# Side-chain swaps in a nanobody against a PF04296 family protein

Our target is a PF04296 family protein from Bacillota: MRPKKTPLRMCAGCGEMKPKKELARVVRAPQKEDESGSPLPPEISLDLTGKKPGRGAYLCLDAQCLKQARKSRRLERAFSCKIPEEVYQRLEEEIAQAERAAQEAQQPAGPLDEKGQPIIVIEEPEEPLPRRKGGGHG

Our starting nanobody, numbered sequentially along its chain: QVQLQESGGGLVQAGGSLRLSCKASGINLRNYIVTWYRQAPGKERELVALIDFLGDTDTVDSVKGRFTISRDNVQNTVYLEMNNLKPEDTAVYYCNAQVYLKSEEYWGQGTQVTVSS

Folding the sequences together gives this model.
Amino acid sequence: MRPKKTPLRMCAGCGEMKPKKELARVVRAPQKEDESGSPLPPEISLDLTGKKPGRGAYLCLDAQCLKQARKSRRLERAFSCKIPEEVYQRLEEEIAQAERAAQEAQQPAGPLDEKGQPIIVIEEPEEPLPRRKGGGHG
Amino acid sequence: QVQLQESGGGLVQAGGSLRLSCKASGINLRNYIVTWYRQAPGKERELVALIDFLGDTDTVDSVKGRFTISRDNVQNTVYLEMNNLKPEDTAVYYCNAQVYLKSEEYWGQGTQVTVSS
């Protein structure tokens, strides 16, 4: 085999093979145990840098791909564990936020009209939506 | 037109503290993965800490408990609070902002941190 080609990975949702750099990585952290040697619950999260230790699975940055992966249980098979509903809900929120952030990063600060000028929007404040509990990954 | 400007470096004695700042223009840092790297002479650049657009942070073990990363969206600035500094923390510290799943990224020029014993 000559030069290596760009690594491909399968999206756990739609099943398409795509370059790894275009897919979001979901990681199960290495299994942790409490002081008595009993297993702690599995830790599953988005790995935004690609560098978190653990077993990875890949998804398009698309809420529908997470939905399909859940229906097919491909994430549970990849991680060899059951995944609680709470974890799926958290992943869904994280993927939605990542989609929004990537879209906003490709736009100028603030919305613009067709002439490239800022659009000034005067709205009443809305109540913040509930968020999942924040936390770092190690 | 995108610019990241690091500041806050300098010379400090071991056990001291510094706060580094990475101020951006041309982009909103809240939408990026913002990472502090450092590079000591003769060594490869290494990740120190990051803050992502979900608000989550991560730090390498060698600085865990001593360094804290945070973001101020009003000032469009990411901070690295460095406490209990050690001579091995001596390096040039760089700010990086990267768009998730894209090749677009930006680097600051670096700020020198020197910790004397």

All structures and binding effects here are computed, not measured, and may be mistaken.

## Trial 1: valine 99 to tyrosine

Valine 99 to tyrosine, in CDR3: a far worse predicted binder than the starting design, our first reference. Valine rests against the target's helical Ala105. With tyrosine, no reliable pose emerges, perhaps because the ring needs more room.

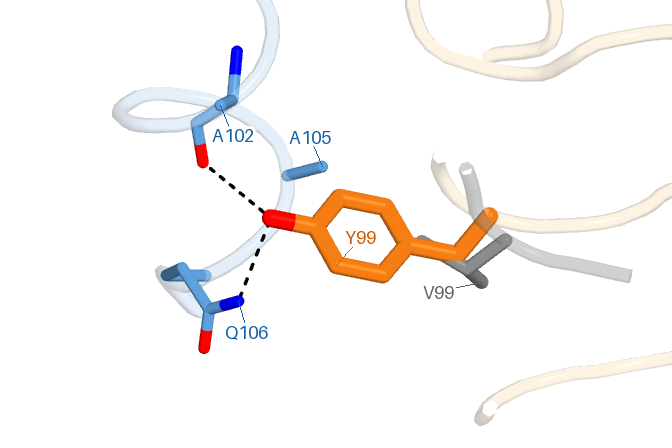
Valine 99 to tyrosine near target Ala102, Ala105 and Gln106, with the old side chain gray, the new orange and target residues blue. Here and below, any dashes link polar atoms that lie close in one sampled model; the description keeps to bonds found in a majority of the models.

## Trial 2: threonine 57 to alanine, leucine 101 to proline

Our calculations indicate that these swaps strongly disfavor complex formation. In CDR2, Thr57 has no steady partner, while CDR3's Leu101 nestles against target Leu23, Ala24 and Leu61. The variant cannot be placed confidently. Proline may distort CDR3, though neither swap is isolated.

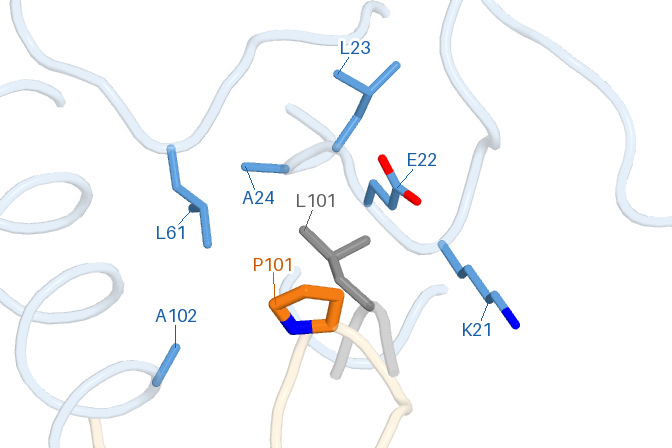
Leucine 101 to proline, beside target Leu23, Ala24 and Leu61.

## Trial 3: leucine 101 to glutamate

The predicted effect of glutamate here on target engagement: greatly reduced, with no dependable pose. Burying a charge in the hydrophobic patch that leucine covers is probably costly.

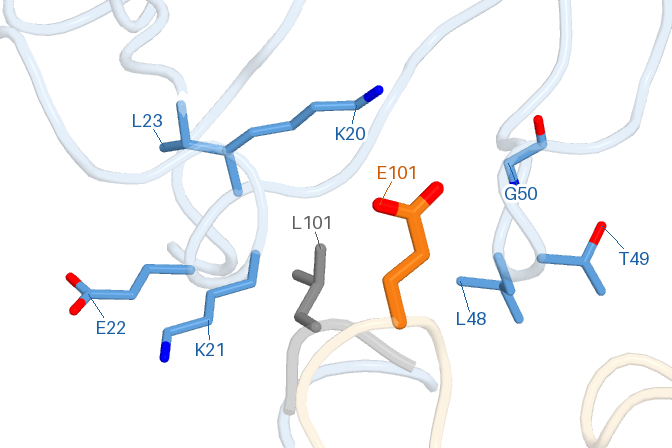
Leucine 101 to glutamate, with target Lys21, Glu22 and Leu23.

## Trial 4: phenylalanine 53 to leucine

If we swap this CDR2 phenylalanine for leucine, the nanobody is predicted to bind more strongly. Leucine keeps the contacts with target Leu48, Gln97, Ala98 and Ala101, and adds a backbone hydrogen bond to Gln97.

The smaller side chain may let the loop settle: binder Leu54 now reaches target Leu46, and binder Asp56 forms a salt bridge with target Lys52. This becomes the reference.

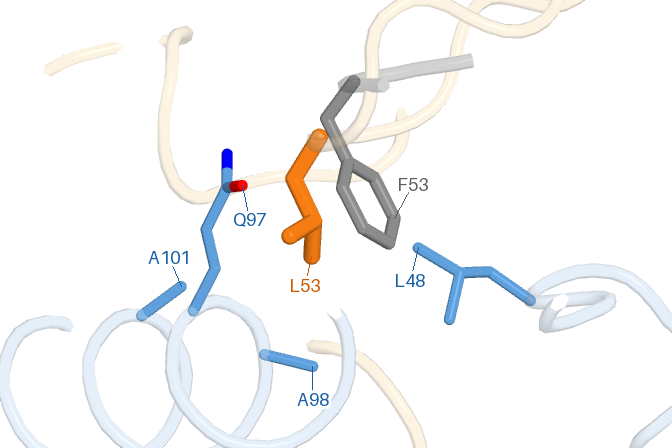
Phenylalanine 53 to leucine, among target Leu48, Gln97, Ala98 and Ala101.

## Trial 5: asparagine 28 to arginine, glutamate 104 to glutamine

Arginine in CDR1 with glutamine in CDR3: a neutral change, by prediction. Binder position 28 trades target Leu112 for Pro118, and binder Gln104 hydrogen-bonds to the backbone of target Ala105, which glutamate only grazes. Binder Leu53 loses target Ala101, possibly offsetting that gain. The reference stays.

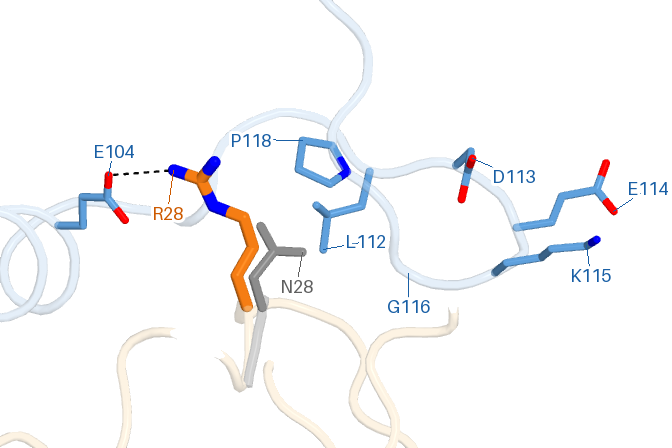
Asparagine 28 to arginine, near target Leu112 and Pro118.

## Trial 6: aspartate 56 to arginine

Our calculations indicate that this CDR2 charge reversal is about neutral toward complex formation. Aspartate pairs with target Lys52. Arginine instead pairs with target Glu94 and hydrogen-bonds to the backbone of target Leu46, but sits near Lys52's positive charge. Gains and costs plausibly cancel, and we keep aspartate.

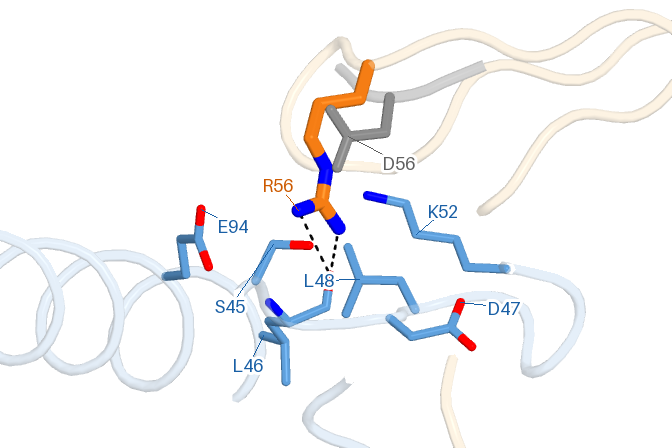
Aspartate 56 to arginine, with target Leu46, Lys52 and Glu94.

## Trial 7: leucine 50 to lysine, aspartate 52 to tryptophan

The modelled effect of these CDR2 swaps on engagement: sharply reduced. In the reference, Leu50 touches target Thr49 and Asp52 touches target Leu48. The variant finds no convincing pose; the new charge, the added bulk or both could be responsible.

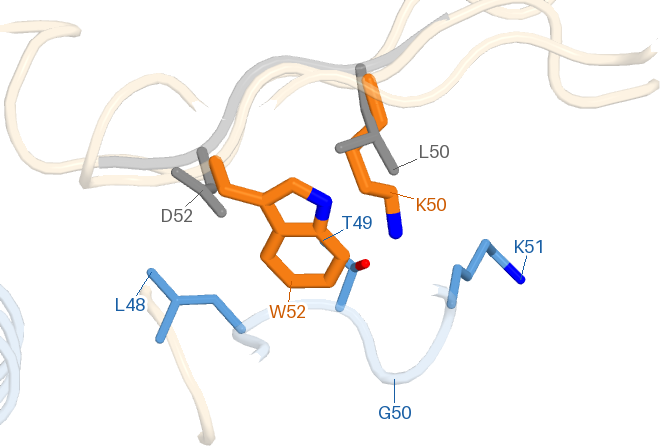
Leucine 50 to lysine and aspartate 52 to tryptophan, laid onto the reference pose near target Leu48 and Thr49.

## Trial 8: leucine 53 to lysine, tyrosine 106 to leucine

If we make both swaps, the expected binding is much weaker, and the pose becomes uncertain. CDR3's Tyr106 has no lasting target contact, whereas binder Leu53 lies against target Leu48, Ala98 and Ala101. Lysine probably suits that nonpolar surface poorly, although losing tyrosine could also unsettle CDR3.

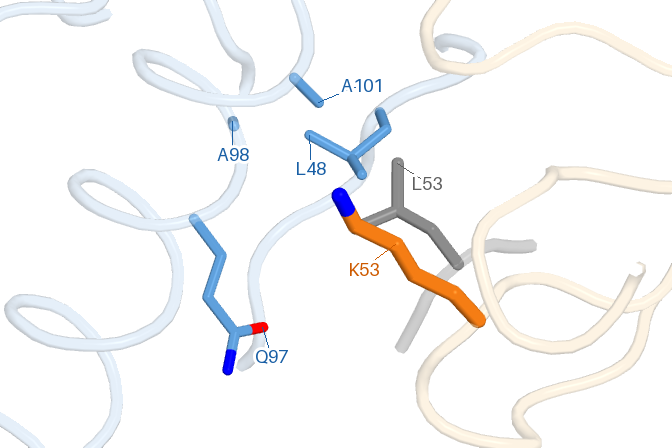
Leucine 53 to lysine, among target Leu48, Gln97, Ala98 and Ala101.

## Trial 9: tyrosine 32 to phenylalanine, lysine 102 to aspartate

Phenylalanine in CDR1 with aspartate in CDR3: a far worse predicted binder. Either ring contacts target Ala105, while aspartate loses lysine's faint touch on target Gln106. Elsewhere, contacts with target Gln97, Ala98 and Ala102 drop away, suggesting a looser fit along the helix.

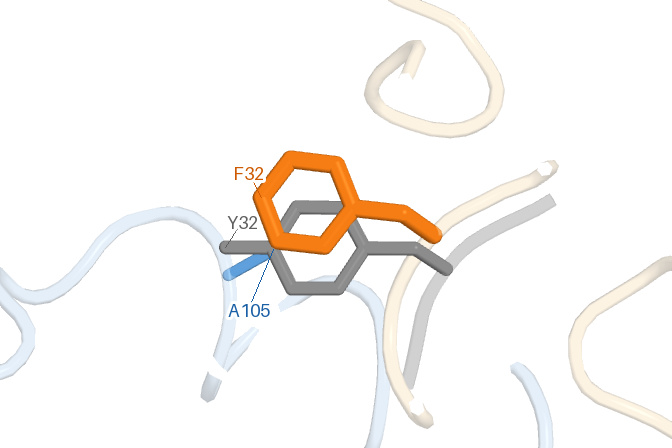
Tyrosine 32 to phenylalanine, beside target Ala105.

## Trial 10: asparagine 28 to arginine, leucine 53 to proline

Our calculations indicate that this pair favors complex formation, so both swaps enter the reference. Binder position 28 leaves target Leu112 and merely brushes Gly110 and Pro111. Binder Pro53 keeps target Leu48, Ala101 and the backbone hydrogen bond to Gln97, but loses Ala98.

These thinner contacts don't explain the gain. Proline may stiffen CDR2 in a useful shape, but we never see it swapped in alone.

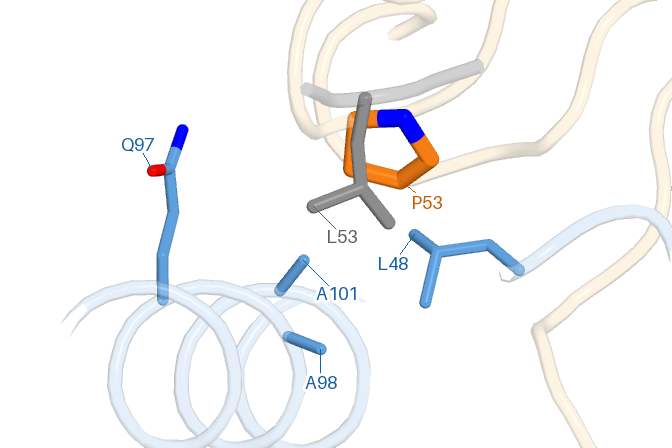
Leucine 53 to proline, with target Leu48, Gln97, Ala98 and Ala101.

## Trial 11: arginine 30 to serine, lysine 102 to arginine

The computed effect of these swaps on engagement: comparable to the reference, which we retain. In CDR1, serine gives up a marginal contact with target Glu104; in CDR3, arginine skims target Gln106 just as lysine does. The pose shifts, but both positions seem peripheral.

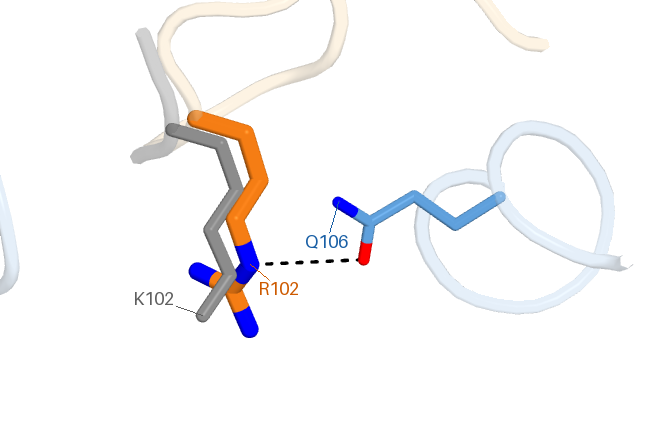
Lysine 102 to arginine, near target Gln106.

## Trial 12: asparagine 31 to isoleucine, aspartate 56 to histidine

If we introduce this pair, the nanobody is predicted to bind far less strongly. In CDR1, isoleucine still touches target Ala101 and Ala105 but cannot make asparagine's hydrogen bond to target Glu104. Histidine gives up the salt bridge to target Lys52 and meets Arg90 instead. The pose shifts and binder Pro53 loses target Leu48, perhaps because two polar anchors go at once.

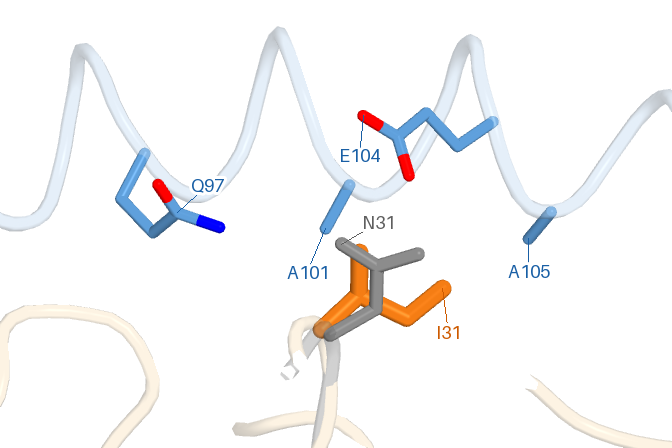
Asparagine 31 to isoleucine near target Ala101, Glu104 and Ala105, with the old binder laid onto the new pose.

## Trial 13: arginine 28 to isoleucine, tyrosine 32 to phenylalanine

Isoleucine and phenylalanine in CDR1: a better predicted binder, and our new reference. Isoleucine replaces arginine's glancing contacts with nonpolar packing against target Pro118, while phenylalanine stays on target Ala105. Binder Val99 gains target Gln106, and binder Tyr100 regains target Ala98.

We cannot divide the credit, but phenylalanine is tolerated here, which casts suspicion on the aspartate in trial 9.

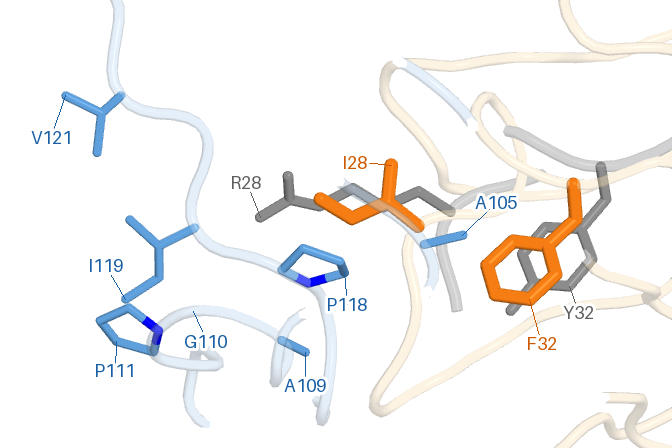
Arginine 28 to isoleucine and tyrosine 32 to phenylalanine, with target Ala105 and Pro118.

## Trial 14: isoleucine 28 to tyrosine

Our calculations indicate that tyrosine here is roughly neutral toward complex formation. It keeps target Pro118, adds Ala109, Gly110 and Leu112, and hydrogen-bonds to Gly110's backbone, while binder Val99 loses target Gln106. Extra contacts with a possibly flexible loop may be worth little. Isoleucine stays.

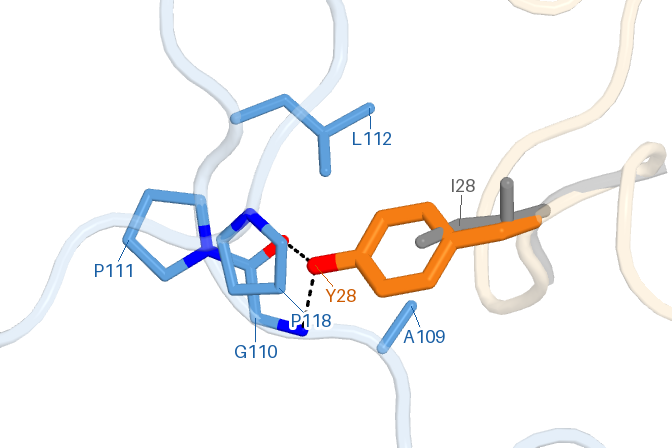
Isoleucine 28 to tyrosine, among target Ala109, Gly110, Leu112 and Pro118.

## Trial 15: leucine 54 to histidine, aspartate 56 to glutamate

The predicted effect of these CDR2 swaps on engagement: greatly reduced, with no trustworthy pose. Binder Leu54 lies against target Leu46, Leu48, Glu94 and Gln97, where polar histidine may fit badly. Glutamate keeps the charge that pairs with target Lys52, though its extra length could matter too.

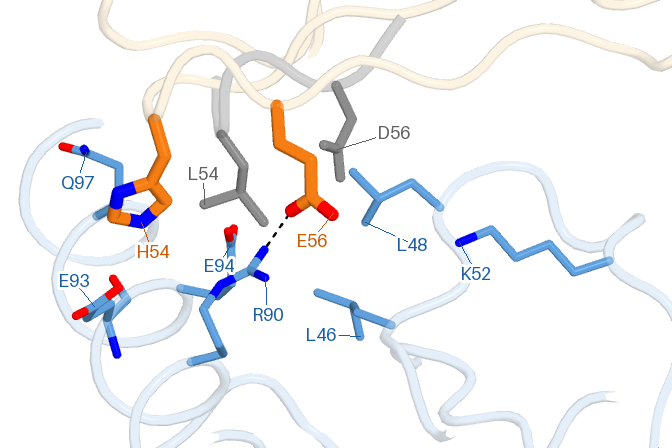
Leucine 54 to histidine and aspartate 56 to glutamate, near target Leu46, Leu48, Lys52 and Glu94.

## Trial 16: isoleucine 28 to threonine, tyrosine 100 to phenylalanine

If we make these swaps, we expect weaker binding. Threonine loses target Pro118. In CDR3, phenylalanine keeps target Ala24, Leu48 and Leu61 but loses Ala98, and neighboring binder Leu101 slips off target Ala24. Reduced packing at either site could explain the decline.

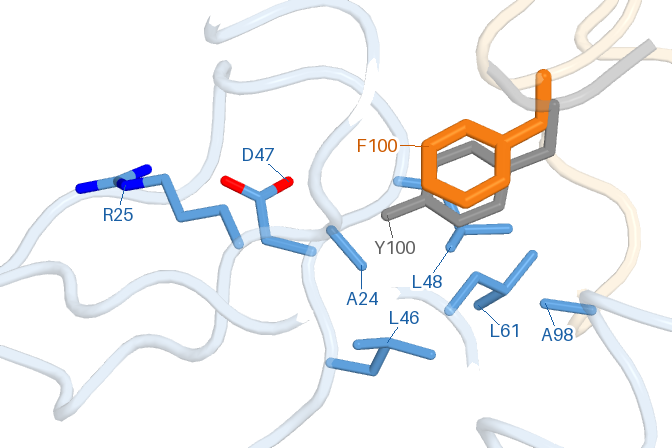
Tyrosine 100 to phenylalanine, among target Ala24, Leu48, Leu61 and Ala98.

## What this target wants from a binder

The best design comes from trial 13 and is predicted to bind far better than the start. Its net swaps are asparagine 28 to isoleucine, tyrosine 32 to phenylalanine and phenylalanine 53 to proline.

Its sequence: QVQLQESGGGLVQAGGSLRLSCKASGIILRNFIVTWYRQAPGKERELVALIDPLGDTDTVDSVKGRFTISRDNVQNTVYLEMNNLKPEDTAVYYCNAQVYLKSEEYWGQGTQVTVSS

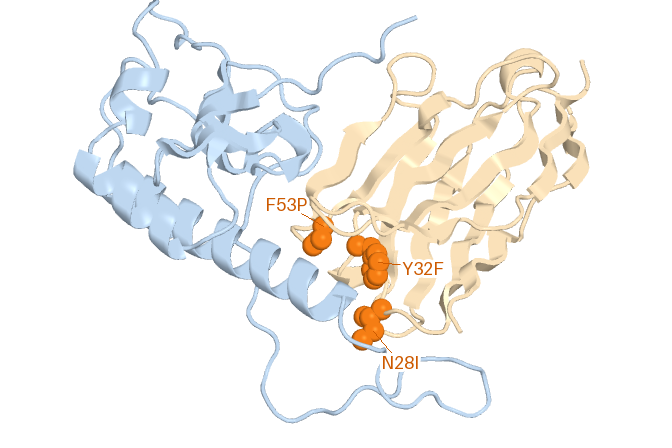
The whole final complex, target pale blue and binder pale orange, with side chains that differ from the start as orange spheres.

The predictions favor a largely hydrophobic center. Binder Tyr100 and Leu101 cover target Ala24 and Leu61, while binder Leu54 and a compact nonpolar residue at 53 sit between target Leu48 and the helix. A small Val99 and an aromatic ring at binder position 32 meet target Ala105.

Around that center, they favor binder Asn31 hydrogen-bonding to target Glu104, aspartate or arginine forming a salt bridge from binder position 56, and isoleucine or tyrosine at 28 reaching target Pro118.

They argue against bulk at binder position 99 and negative charge at 101. Less certainly, since those swaps come in pairs, they discourage proline at 101, charged or polar residues at 53 and 54, lysine at 50, tryptophan at 52 and aspartate at 102.